# Nanobody variants against a halobacterial output domain protein

The target is a Halobacterial output domain-containing protein from Natrialbaceae.

Target sequence, possibly a single domain of the protein: MATEHHRNDIGGNSSTDEQTYVFSPEKAPSLAVVEAVASASETDPTAIPPLYDAIEPDALDATFESASSQPGATRRVSFSYDGFDVTVDGGPAVTVTLE

Starting nanobody (VHH), numbered sequentially along the chain: QVQLQESGGGLVQPGGSLRLSCAASGFTSGKIALSWVRQAPGEGREWVSWINEDSGSTYYADSVKGRFTIARDNVKNTLYLLMDSLKSDDTAVYYCAKLVFPPRGGPGKIYWGQGTQVTVSS

Predicted starting complex, target first:
């Protein structure tokens, strides 16, 4: 396994810097972000701030809407949300990285 | 419980071929993708290819499309990556990974193998 902190590392093993969450490609990215942040904060999803304060959820979802039909095509969106630097990567899965 | 063991890596010249194997064991419940991930020196991990267990659909990164082939042998419970037309940029540790997505949604879990080294050098 990788032993050190690396940007964009899927499935990283460090608990000190970033966390990466992998969701089924059918998962709406807006839902994936909320679930990732809730998991990282160990907080009920209903207790974290609404996503629309940070990014328009329908616009985020539309950016990745065709990811499952375009293998290898990647999209990346980054924004701040609930104290995290959030990165969403498209492709084979919906990947949410929190820093 | 879940165990993944890669084999078949090695040193090859550019233009050469290798076949990687991943022996998988252990039961998981949920929607499953079996995948190959690589990590070049000083780089993050990169998805190379995967296959969805339920649909049989396959995916490839643009950098390997047309050169690599993923296949699964359901009888042997083994995942393969056939690598043709290898380039120096393909030098990396290759990991087998099992992605399990819970039926109700939520974050998936990744089970990793130990990795096998592929080195492409003239």
């Amino acid at each position: 396994m990788a032993t050190e902190h690396h940007r964009n590392d899927i499935g990283g093993n460090s608990s000190t810097d970033e966390q990466t969450y992998v969701f089924s490609p059918e998962k709406a990215p807006s839902l994936a972000v909320v679930e990732a942040v809730a998991s990282a904060s160990e907080t009920d999803p209903t207790a974290i701030p609404p996503l629309y304060d940070a990014i328009e959820p329908d616009a985020l979802d539309a950016t990745f809407e065709s990811a499952s039909s375009q293998p290898g095509a990647t999209r990346r969106v980054s924004f701040s949300y609930d104290g995290f630097d959030v990165t969403v990567d498209g492709g084979p899965a919906v990947t949410v990285t929190l820093e | 419980q879940v165990q993944l063991q890669e084999s078949g890596g090695g040193l090859v010249q550019p233009g050469g071929s290798l076949r990687l194997s991943c022996a998988a064991s252990g039961f998981t419940s949920g929607k499953i993708a079996l995948s190959w991930v690589r990590q070049a020196p000083g780089e993050g991990r990169e998805w190379v290819s995967w296959i969805n267990e339920d649909s049989g659909s396959t995916y490839y990164a643009d950098s390997v499309k047309g050169r690599f082939t993923i296949a699964r042998d359901n009888v042997k419970n083994t995942l393969y990556l056939l690598m043709d037309s290898l380039k120096s940029d393909d030098t990396a540790v290759y990991y087998c990974a099992k992605l399990v997505f819970p039926p109700r949604g939520g974050p998936g879990k990744i089970y990793w193998g130990q990795g096998t080294q592929v080195t492409v050098s003239s």

All structures and outcomes here are computed rather than measured, with each mutant judged at its predicted binding interface.

## CDR2 and CDR1

W50S, in the binder's CDR2, is predicted to be strongly deleterious relative to the starting design, which serves as the baseline. Trp50 rests against Gly91 and Pro92 of the target, whereas the serine mutant cannot be placed on the target with confidence. A broad aromatic ring is a good partner for proline and for the exposed backbone around glycine, and a small polar serine probably leaves that surface uncovered.

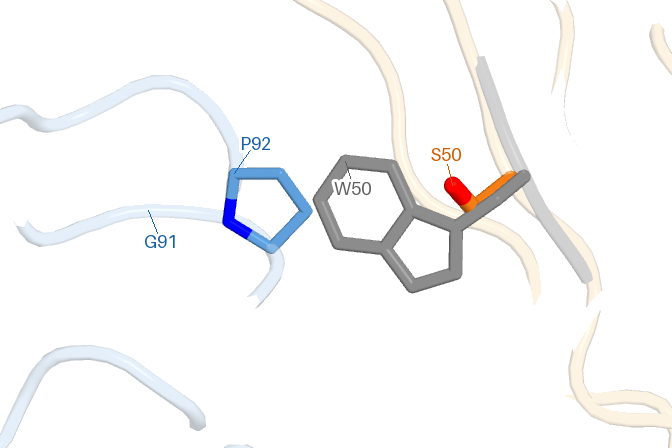
W50S overlaid on the baseline pose near target Gly91 and Pro92, with the old side chain in gray, the new one in orange and target residues in blue. Dashes in these pictures mark polar contacts in a single prediction; the description keeps to bonds found in a majority of the models.

W50I underperforms the baseline in silico, though by less than serine does. Here too, the contacts with target Gly91 and Pro92 give way to an uncertain binding mode. Isoleucine is hydrophobic but branched and much smaller than tryptophan, which suggests that the position needs size or a flat face as well as nonpolar character. Trp50 stays.

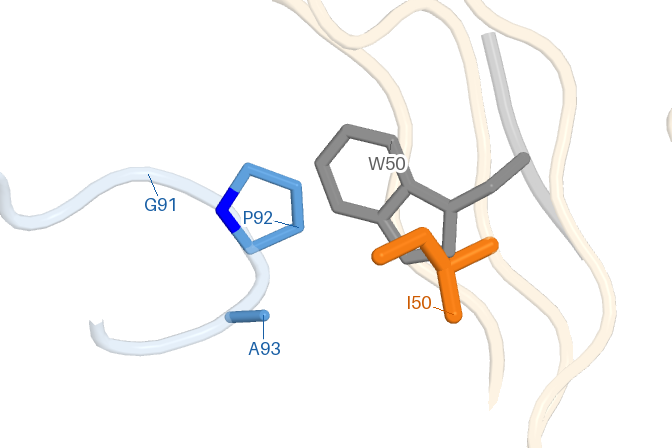
W50I beside target Gly91, Pro92 and Ala93.

I32T, in CDR1, is predicted to be beneficial. Neither isoleucine nor threonine makes a consistent contact with the target, so direct contacts don't explain the gain. The modelled pose does shift, and the smaller, more polar side chain may act indirectly through the shape of the loop. This mutant becomes the baseline, and Thr32 is carried forward.

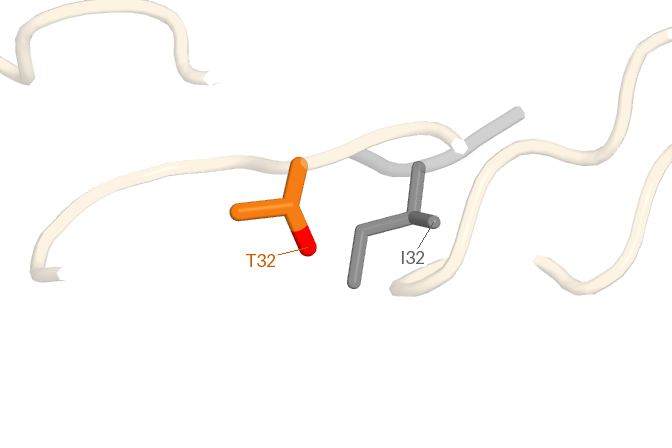
I32T in the binder, with no target residue close enough to be drawn.

## CDR3 and the target strand around Val22

On the I32T baseline, F101T is expected to hurt badly. Phe101 in CDR3 lies across target Val22, Phe23 and Ser24, where a strand runs out into a loop, and with threonine the prediction no longer settles on a reliable complex. Valine and phenylalanine offer a greasy surface that a short, hydroxyl-bearing side chain is probably unable to cover.

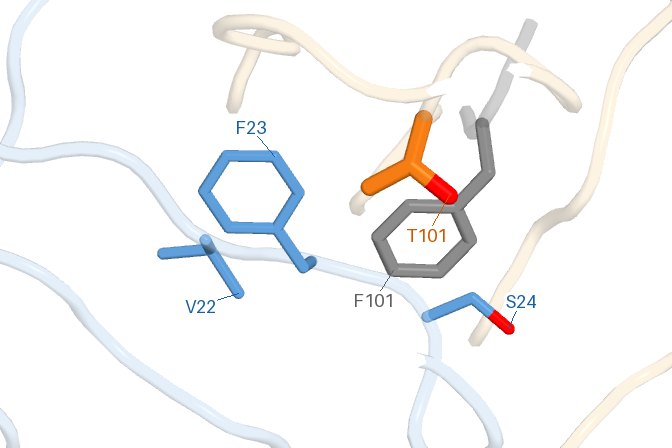
F101T overlaid on the baseline pose, with target Val22, Phe23 and Ser24.

P107A, further along CDR3, is inferior to the baseline by the score. Both proline and alanine sit against the target's strand residues Tyr21 and Phe23, although the binder moves somewhat. Since the partners are the same, the difference may lie in the quality of the fit: proline restrains the loop and presents a ring to these aromatic side chains, while alanine offers only a methyl group.

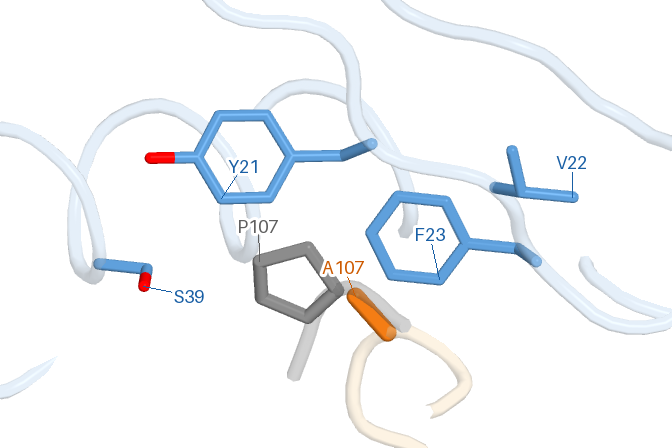
P107A with target Tyr21, Val22, Phe23 and Ser39.

The CDR3 mutation I110Y underperforms by a wide margin in silico. Ile110 makes a simple aliphatic contact with target Val22, and the tyrosine mutant has no dependable docked arrangement. A longer, rigid side chain with a polar tip may not fit where the compact isoleucine does. Extra aromatic surface is useful only if there is room for it.

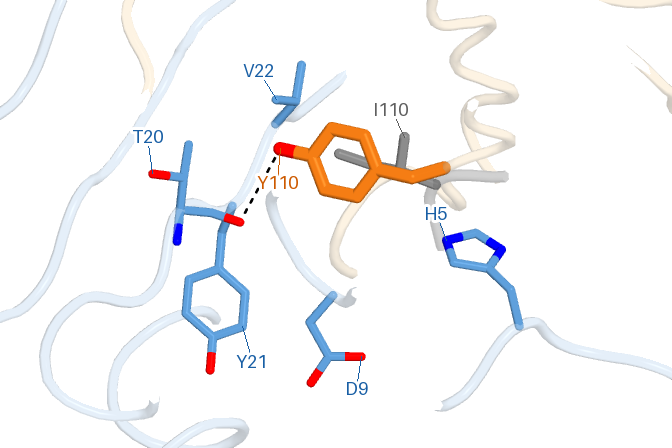
I110Y among target His5, Asp9, Thr20, Tyr21 and Val22.

F101I is predicted to be highly deleterious. The baseline's phenyl ring spans target Val22, Phe23 and Ser24, but isoleucine leaves the binder's placement in doubt. With a polar and a nonpolar replacement both faring poorly, hydrophobicity alone seems insufficient. Both are short and beta-branched, so the reach and flat shape of Phe101 are the likely requirements.

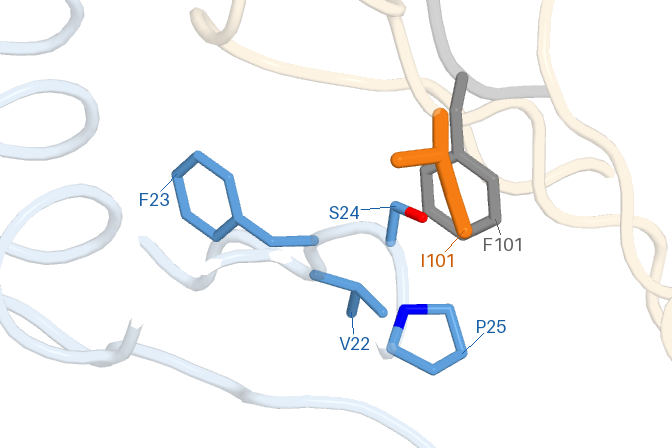
F101I overlaid on the baseline pose, next to target Val22, Phe23, Ser24 and Pro25.

## CDR2 and CDR1 against the target's loops

Y59M, in CDR2, is far inferior by the score to the baseline, which is still the I32T design. In that design Tyr59 leans on target Gly91 and Pro92, having been next to Pro71 in the starting pose. The methionine mutant yields no trustworthy complex. A flexible chain is plausibly a poor substitute for a rigid ring against this proline-containing loop.

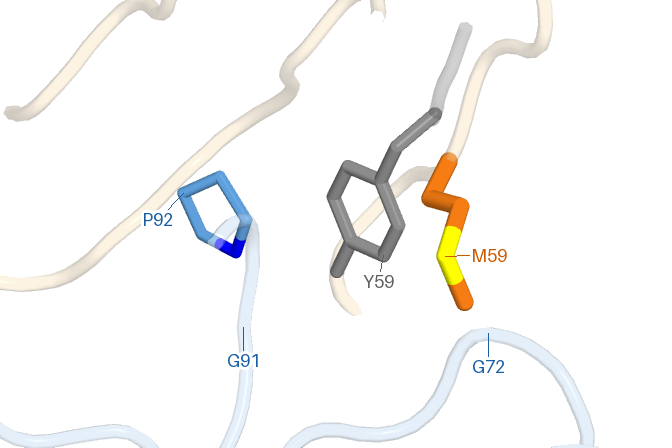
Y59M near target Gly72, Gly91 and Pro92.

W50S, now in the presence of Thr32, is again expected to hurt severely. Trp50 in this baseline contacts target Pro92 and Ala93, and replacing it with serine leaves the binding mode unresolved. The tryptophan's partners have changed a little with the pose, but the apparent need for a large side chain over this nonpolar patch persists.

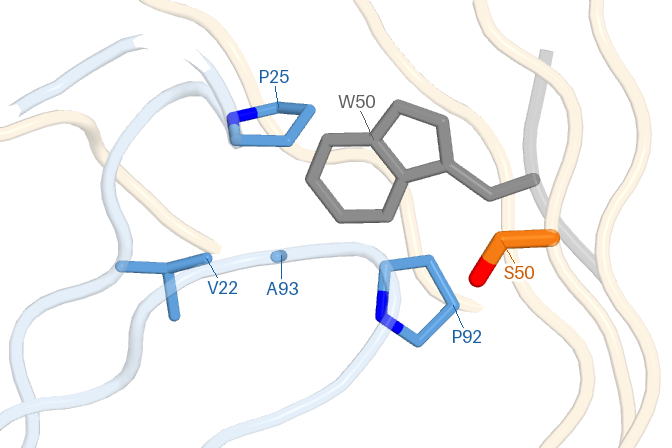
W50S with target Val22, Pro25, Pro92 and Ala93.

In CDR1, K31I is predicted to be strongly deleterious. Lys31 only grazes target Glu26 in the baseline, although the two form a salt bridge in the starting design, and isoleucine finds no lasting partner. The binder also shifts: Tyr59 leaves target Gly91 and Pro92, Trp50 trades target Ala93 for Gly91, and Phe101 picks up target Ala93. Losing a positive charge near a glutamate may contribute, but so faint a contact hardly accounts for the size of the effect. The rearrangement elsewhere could matter more.

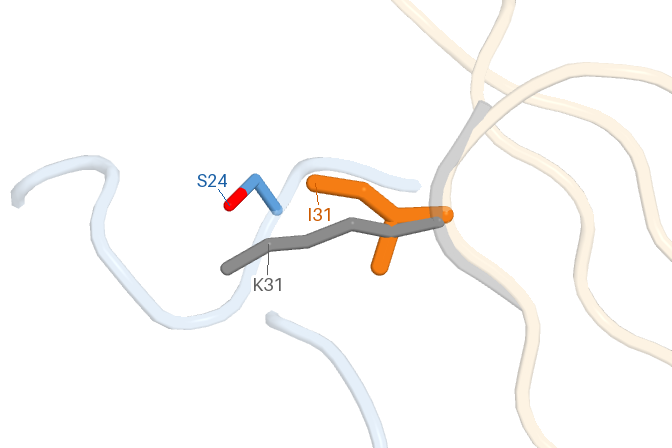
K31I near target Ser24, with the baseline binder overlaid on the mutant's pose.

## The CDR3 backbone

G106P falls far short of the baseline in silico. The backbone of Gly106 hydrogen bonds to Glu35 on a target helix, while Pro106 has no stable contact and the nanobody adopts a different pose. Proline lacks the amide hydrogen that a backbone would donate to a carboxylate. It also adds bulk and forbids many conformations open to glycine, and any of these could disrupt this part of the loop.

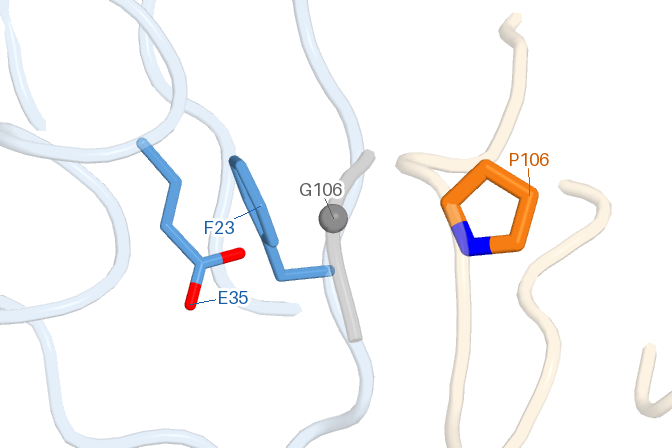
G106P beside target Phe23 and Glu35.

G108A outperforms the baseline in silico by a large margin. Position 108 forms a main-chain hydrogen bond with the backbone of target Val22, and alanine preserves it. The contacts change elsewhere as the pose adjusts. Binder Trp50 gains target Val22 and Ser24 while giving up Pro92, and framework Trp47 gains target Ala93. Meanwhile, binder Tyr59 and Phe101 lose their contacts with target Gly91 and Val22, respectively.

One reasonable reading is that alanine narrows the loop's conformational choices while still allowing it to pair with the target strand, favoring a pose that makes better use of the tryptophans. The baseline now carries both I32T and G108A.

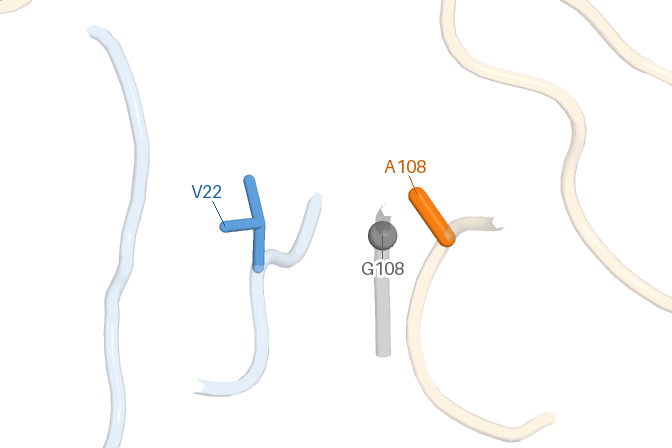
G108A next to target Val22.

## The CDR2 and CDR3 face around target Tyr21 to Glu26

Against this new baseline, W50S is far inferior by the score. Trp50 now touches target Val22, Ser24, Pro25 and Ala93, bridging stretches that are distant in sequence, and the serine mutant again gives no credible placement. The same result in three backgrounds suggests that the large indole is important however the binder settles.

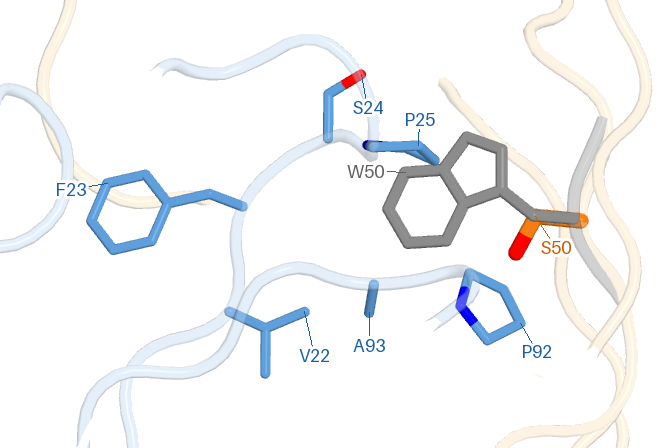
W50S overlaid on the baseline pose, with target Val22, Phe23, Ser24, Pro25, Pro92 and Ala93.

L99E, near the start of CDR3, is expected to hurt a great deal. Leu99 lies against target Val22, as do binder Trp47, Trp50 and Ile110, and with glutamate the modelled complex becomes unreliable. The likely problem is a charge in a hydrophobic cluster. A carboxylate pays heavily to shed its water, and a valine side chain offers nothing in return.

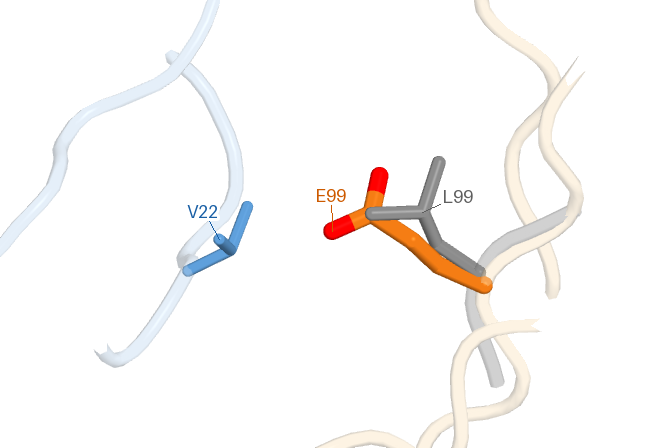
L99E overlaid on the baseline pose at target Val22.

P107M is predicted to be highly deleterious. Pro107 nestles against target Tyr21, Phe23 and Ser39, and methionine keeps the aromatic partners but exchanges Ser39 for Glu35. The accompanying shift reaches across the interface. Binder Trp47 moves from target Pro92 and Ala93 to Thr20, Trp50 swaps target Ser24 for Pro92, and framework Arg45 gains a backbone hydrogen bond to target Glu18. These new contacts evidently don't compensate. Since both small alanine and long methionine underperform, proline's compact ring and backbone restraint probably matter more than size alone.

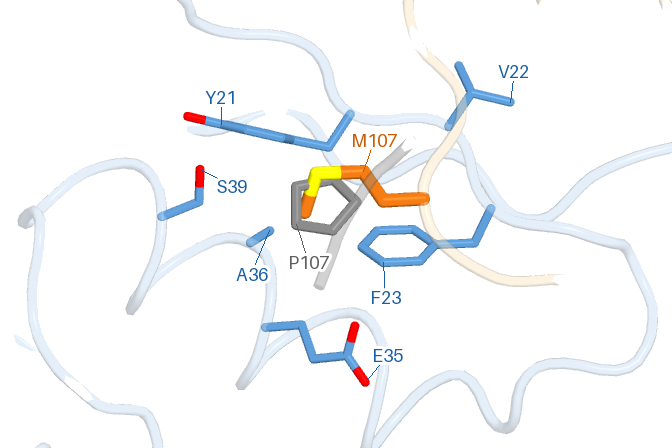
P107M among target Tyr21, Val22, Phe23, Glu35, Ala36 and Ser39.

Y59N heavily underperforms the baseline in silico. In the current pose, Tyr59 contacts target Pro25, Glu26 and Pro92 and also hydrogen bonds to Glu26. Asparagine retains only Pro92, and binder Trp47 loses target Ala93 as well. Although asparagine can form hydrogen bonds, it appears too short to reach the glutamate. Together with the methionine result in the earlier pose, this suggests that neither polarity nor greasiness alone replaces the tyrosine ring.

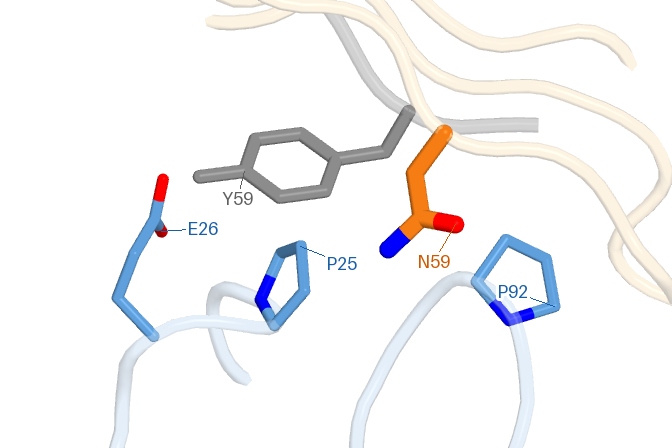
Y59N with target Pro25, Glu26 and Pro92.

G106I, in CDR3, is expected to hurt substantially. Gly106 still makes its backbone hydrogen bond to target Glu35 in the baseline, whereas the isoleucine mutant cannot be positioned with any certainty. Isoleucine does have an amide hydrogen, so the lack of one cannot explain both this result and that of proline. More likely, the loop needs glycine's small size or unusual backbone angles to approach the helix.

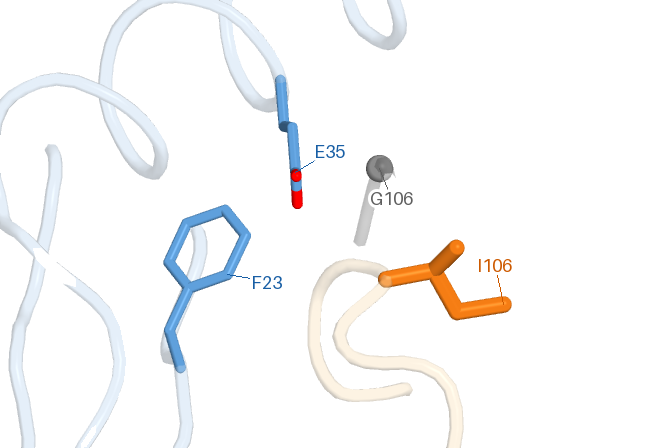
G106I beside target Phe23 and Glu35.

## The whole interface

The best design of the series carries I32T and G108A. It is far superior to the starting nanobody by the score, and its interface is predicted with confidence.

Final sequence: QVQLQESGGGLVQPGGSLRLSCAASGFTSGKTALSWVRQAPGEGREWVSWINEDSGSTYYADSVKGRFTIARDNVKNTLYLLMDSLKSDDTAVYYCAKLVFPPRGGPAKIYWGQGTQVTVSS

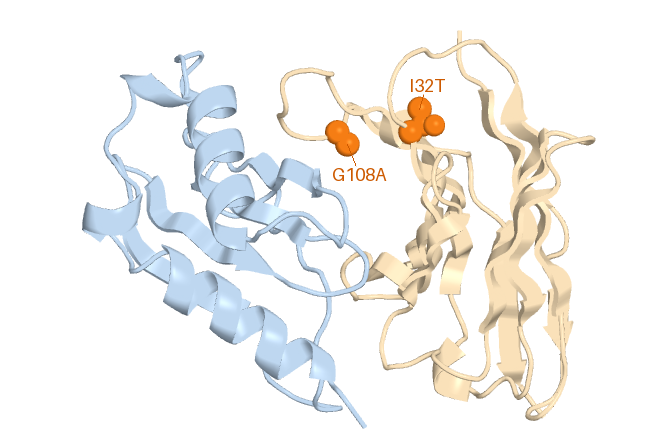
The final complex, with the target in pale blue, the binder in pale orange and the side chains changed by I32T and G108A as orange spheres.

The predictions favor a binder that covers the target's Tyr21 to Phe23 strand with closely fitting nonpolar side chains. In CDR3, that means aliphatic Leu99 and Ile110 against target Val22, aromatic Phe101 over target Phe23 and Ser24, and the ring of Pro107 against target Tyr21, Phe23 and Ser39. The backbone takes part too, with glycine preferred at 106 for the hydrogen bond to target Glu35, and alanine preferred over glycine at 108 for pairing with target Val22.

Beside that strand, the models favor large aromatics. Binder Trp47 and Trp50 link target Val22 to the loop containing Pro92 and Ala93, while Tyr59 meets target Pro25 and Pro92 and hydrogen bonds to Glu26. Binder Asn52 also hydrogen bonds to target Glu26, and Asp62 forms a salt bridge with target Arg75, though these two positions and Trp47 are untested by mutation. In CDR1, Lys31 and Thr32 are each preferred over isoleucine, possibly through their effect on the pose.

The changes to avoid, according to these predictions, are shrinking the aromatics at binder positions 50, 59 and 101, putting a negative charge at 99 or a bulky ring at 110, and replacing Gly106 or Pro107.